An arginine on one of the target's helices was the most distinctive residue of this site, touched by all three CDR loops of the starting nanobody. The target was a RusA family crossover junction endodeoxyribonuclease from unclassified Caldilineaceae.

Target sequence: MDVAIPFELTIYGVPVSQQTRNRERLREWRQEVNNAAKREWTEAPFDSGPLMVTITYVYDAVRLDVDNIPKPILDGLEQVVFPDDRRITDMLCRRRDLKDNLQIQTFSPVLSEALARSTPFVHISVDHAPDQGVIT

Starting nanobody: QVQLVESGGGLVQAGGSLRLSCAASGFTHSINVMAWYRQAPGKEREWVAAIIIDLGEIKYADSVKGRFTISRDNAKNTVYLQMNSLKPEDTAVYYCYVSNFKDYWGQGTQVTVSA

All structures and effects on binding described here came from computation, not experiment. Numbering runs sequentially along each chain, without an antibody scheme.

That arginine, target R25, shared a helical surface with E28, W29 and E32, while target loops around V14 and V62 extended the site. Each round mutated the template, the best nanobody so far.

## Round 1: positions 29 and 54

With H to K at position 29 in CDR1 and D to Y at position 54 in CDR2, predicted affinity fell. K29 traded a hydrogen bond to target E28 for a salt bridge with E32. Y54 reached the target's P15 backbone and V16, but gave up the aspartate's hydrogen bond to T20 and salt bridge with R25. The losses may have outweighed the gains, and neither mutation was kept.

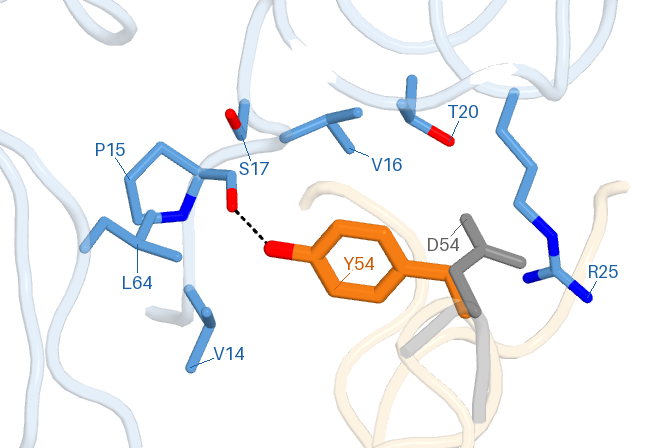
D to Y at position 54, with the old side chain gray, the new one orange, and target residues including P15, T20 and R25 blue. Each close-up shows one of several predicted models, with close polar atoms joined by dashes; the text goes by what most predictions agree on, which may be fewer bonds.

## Round 2: positions 31 and 101

I to L at position 31 in CDR1 and F to P at position 101 in CDR3 raised predicted affinity, and both entered the template. Residue 31 kept its backbone hydrogen bond to target R25. Proline lost the phenylalanine's contact with R25 but still lay against target E28, W29 and E32. It may have stiffened CDR3, although neither mutation was tested alone.

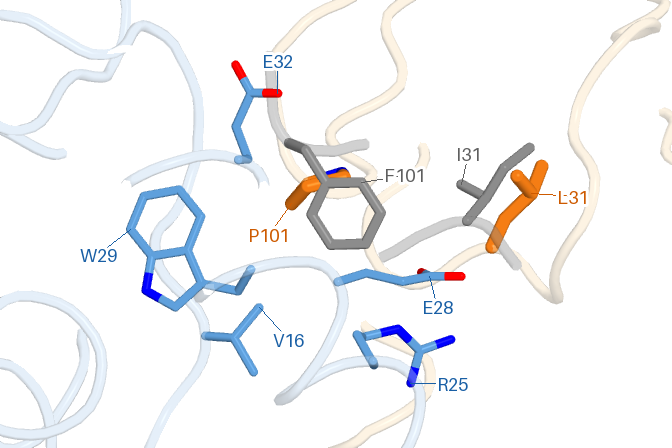
F to P at position 101 and I to L at position 31, with target R25, E28, W29 and E32.

## Round 3: position 54

After D to T at position 54, predicted affinity was much lower. Threonine still touched target R25, but the salt bridge and the hydrogen bond to target T20 were gone. A short, neutral side chain apparently offered nothing in their place.

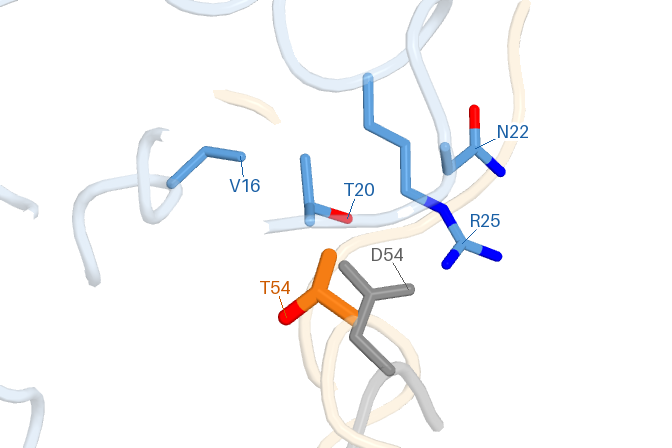
D to T at position 54, near target T20 and R25.

## Round 4: positions 54, 100 and 102

D to Q at position 54, N to Y at position 100 and K to R at position 102 came together, and predicted affinity rose. The longer glutamine replaced the aspartate's polar contacts with hydrogen bonds to the backbone of target P15 and S17, a natural partner for an amide. In CDR3, R102 added a salt bridge with target E32, while Y100 found no lasting contact. All three were carried forward, their separate contributions unresolved.

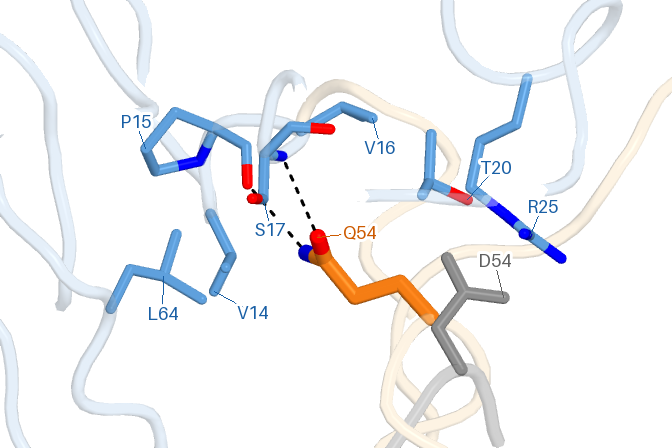
D to Q at position 54, with target P15, S17, T20 and R25.

## Round 5: positions 31 and 55

L to Q at position 31 with L to E at position 55 lowered predicted affinity. Q31 preserved the backbone bond to target R25, but E55 lost the leucine's packing against target L64, and neighboring binder Q54 lost its hydrogen bonds. A charge at this hydrophobic contact may have unsettled CDR2.

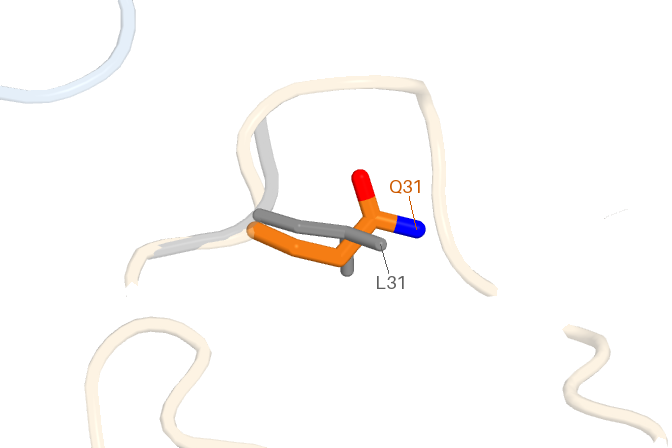
L to Q at position 31, with no target residue near enough to show.

## Round 6: position 30

S to E at position 30 left predicted affinity about the same, and the template kept serine. Serine had rested against target R25 and bonded to target E28 through a backbone group, whereas glutamate only grazed target N22 and R25. The serine's contacts therefore seemed dispensable.

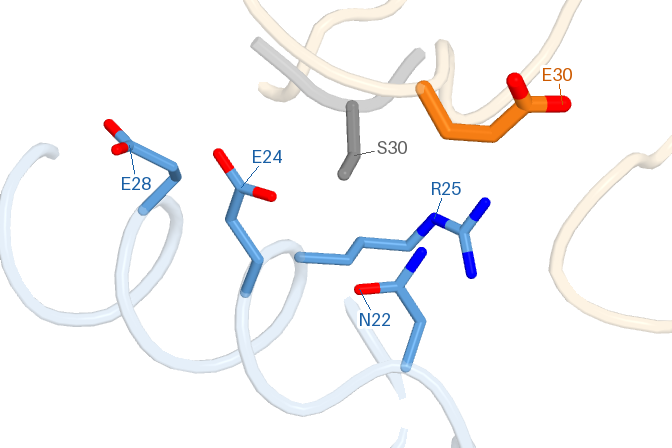
S to E at position 30, beside target N22, R25 and E28.

## Round 7: positions 99 and 103

With S to R at position 99 and D to H at position 103, both in CDR3, predicted affinity fell sharply. S99 had hydrogen-bonded to the backbone of target V14, while D103 had paired backbones with target Y12 and formed a salt bridge with target R117. The variant could not be placed reliably, so crowding and loss of the negative charge were only possible causes.

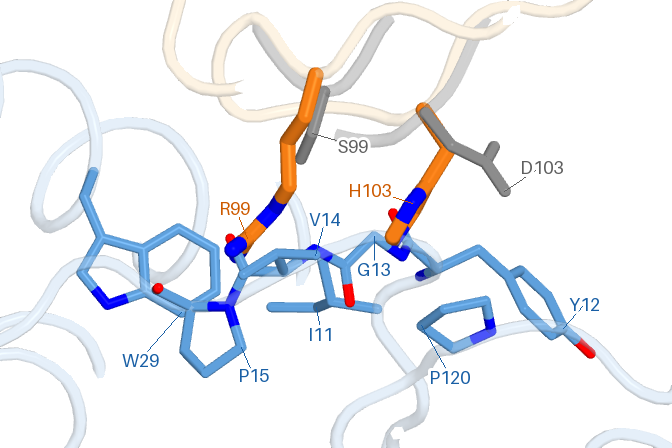
S to R at position 99 and D to H at position 103, overlaid on the earlier pose near target Y12, G13 and V14.

## Round 8: position 99

S to P at position 99 gave much lower predicted affinity. The nanobody adopted another pose, with proline against target V110 and E113 instead of V14. Proline lacks a hydroxyl and restricts the backbone, either of which could have disfavored the original arrangement.

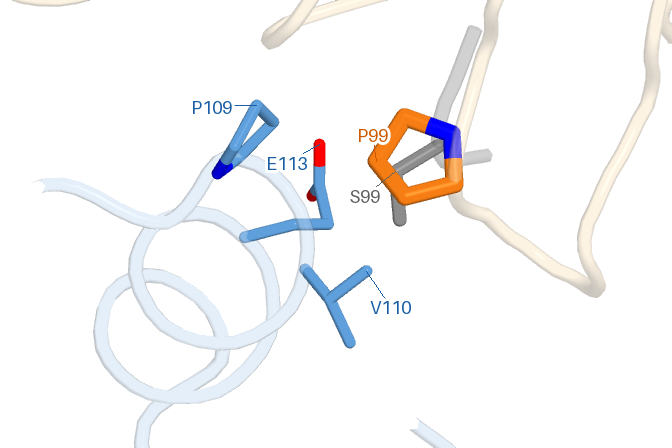
S to P at position 99, with the old binder overlaid on the new pose near target P109, V110 and E113.

## Round 9: positions 29, 54 and 99

H to S at position 29, Q to D at position 54 and S to N at position 99 made predicted affinity fall steeply. S29 still bonded to target E28, and D54 recovered its earlier contacts in place of the glutamine's. N99 touched target V14 without the serine's hydrogen bond, and binder N32 lost its bond to that backbone too. Those losses plausibly contributed, though the mutations could not be separated.

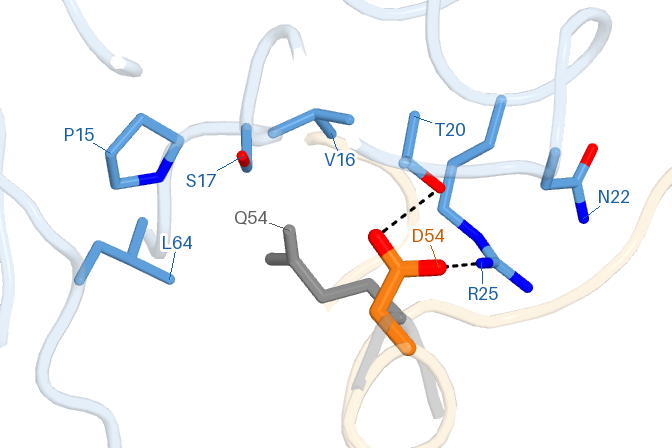
Q to D at position 54, among target P15, S17, T20 and R25.

## Round 10: positions 30, 99 and 101

After S to G at position 30, S to H at position 99 and P to D at position 101, predicted affinity was far lower. No dependable pose emerged. Histidine may have been too bulky beside target V14, and aspartate may have been repelled by target E28 and E32, where proline had sat.

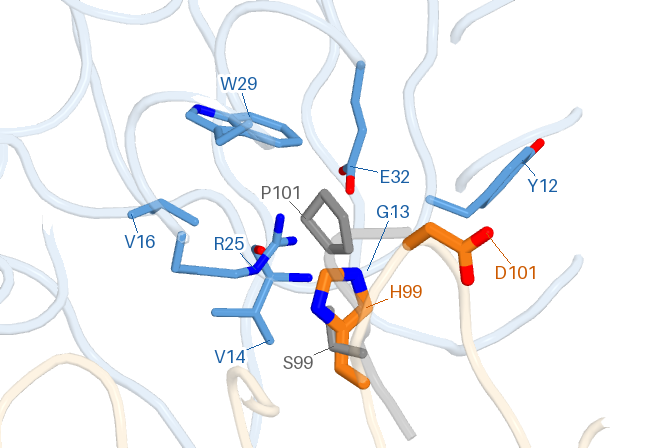
S to H at position 99 and P to D at position 101, with target V14, W29 and E32.

## Round 11: positions 53, 54 and 99

This round combined I to V at position 53, Q to G at position 54 and S to R at position 99, and predicted affinity fell greatly. The nanobody shifted, with R99 forming a salt bridge to target E113 and G54 skimming target A116. Residue 53 had little contact before or after, so losing the hydrogen bonds of binder Q54 and S99 seemed the likelier cause.

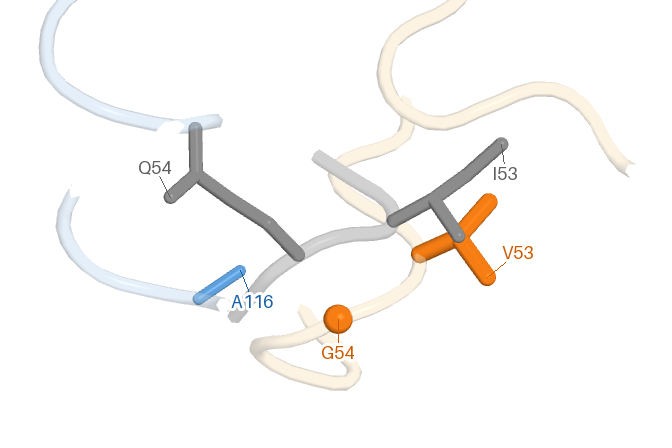
Q to G at position 54 and I to V at position 53, with the old binder overlaid on the new pose near target A116.

## Round 12: position 29

With H to R at position 29, predicted affinity was essentially unchanged, and histidine stayed. Arginine kept the packing against target E28 but not the hydrogen bond, suggesting that this bond mattered little.

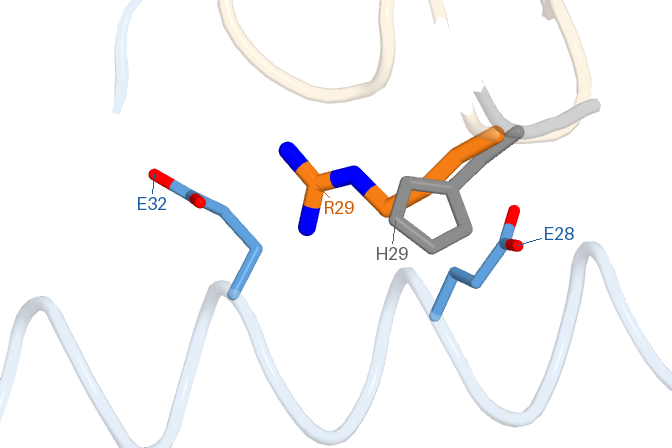
H to R at position 29, beside target E28 and E32.

## Round 13: positions 30 and 32

S to N at position 30 and N to R at position 32 lowered predicted affinity sharply, leaving the pose uncertain. N32 had bonded to the backbone of target V14. Because position 30 had tolerated glutamate, suspicion fell on the arginine, a large positive side chain introduced near target R25.

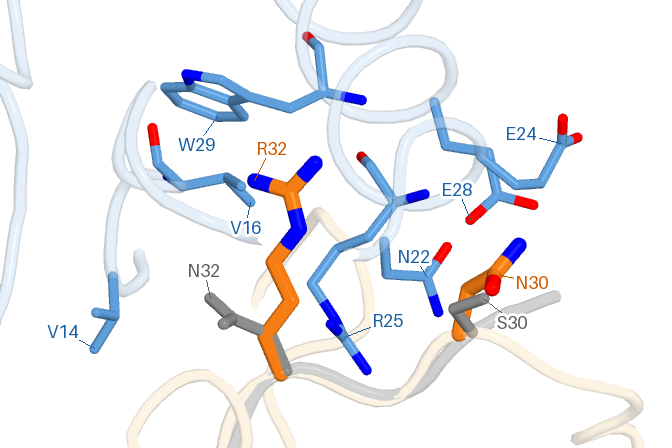
N to R at position 32 and S to N at position 30, overlaid on the earlier pose near target V14, R25 and E28.

## Round 14: position 99

For S to A at position 99, predicted affinity was much lower, and no reliable pose was found. Alanine removed only the hydroxyl, so added bulk could not be the explanation. This was the clearest sign that the hydrogen bond to target V14 mattered.

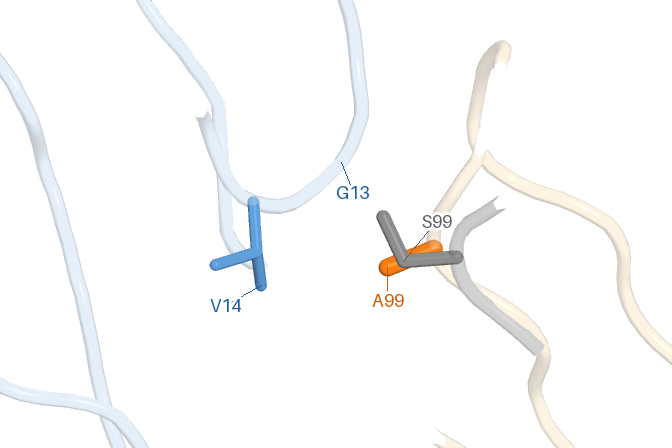
S to A at position 99, overlaid on the earlier pose beside target G13 and V14.

## Round 15: position 100

Following Y to A at position 100, predicted affinity rose, and alanine joined the template. Neither side chain held a steady target contact, so direct contacts did not explain the gain. Elsewhere, binder S30 and Q54 gained hydrogen bonds to target E28 and T20 respectively, binder H29 lost its bond to E28, and binder N32 switched from target V14 to R25.

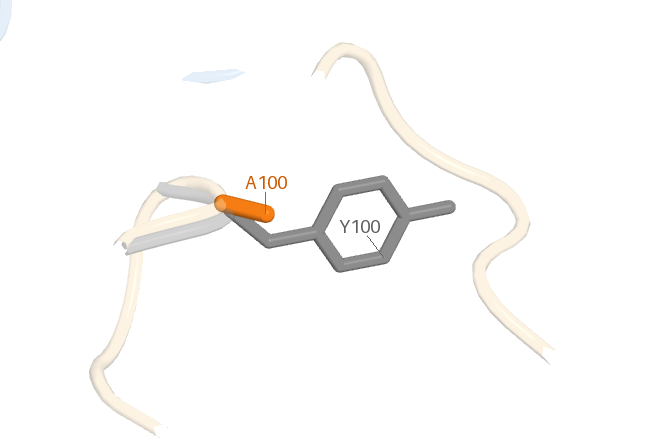
Y to A at position 100, with no target residue close enough to appear.

## Round 16: position 32

N to T at position 32 gave lower predicted affinity and was not kept. Threonine leaned on target R25 without the asparagine's hydrogen bond, and binder L31 also lost its backbone bond there. The branched side chain may have fitted this polar network less well.

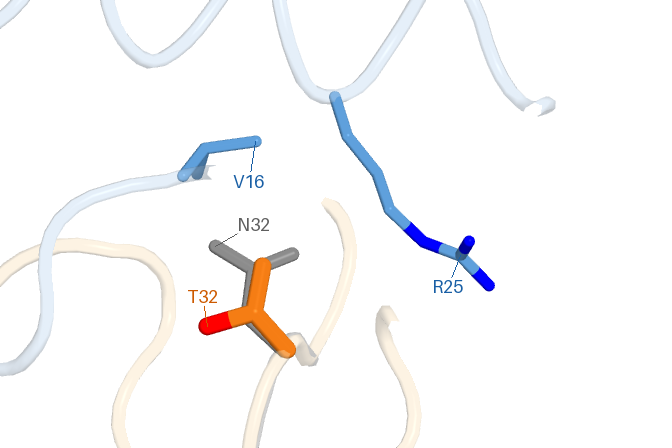
N to T at position 32, near target V16 and R25.

## The resulting design

The best design came from round 15, with far higher predicted affinity than the start. Its new residues were L31, Q54, A100, P101 and R102, and its interface was modelled with confidence.

Final nanobody: QVQLVESGGGLVQAGGSLRLSCAASGFTHSLNVMAWYRQAPGKEREWVAAIIIQLGEIKYADSVKGRFTISRDNAKNTVYLQMNSLKPEDTAVYYCYVSAPRDYWGQGTQVTVSA

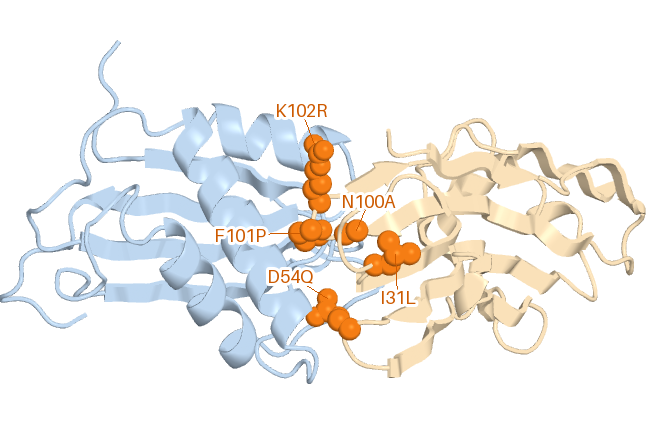
The whole final complex, with the target pale blue, the binder pale orange, and side chains changed from the start as orange spheres.

Above all, the predictions favored a small hydroxyl at binder position 99, bonded to the backbone of target V14; every variant without that serine had much lower predicted affinity. They also favored amides at position 32, facing target R25, and at position 54, reaching the backbone of target P15 and S17. Around these, the best design set proline at 101 against target W29 and E32, and aspartate at 103 along target Y12. Binder V33, Y37, W47 and I52 covered the target's D60 to V62 loop, though none was varied.

Positions 29 and 30 appeared tolerant, and alanine was preferred to tyrosine at 100. The predictions argued against threonine at 32 or 54 and, less certainly because other mutations came along, against arginine at 32 or an acidic side chain at 55 or 101.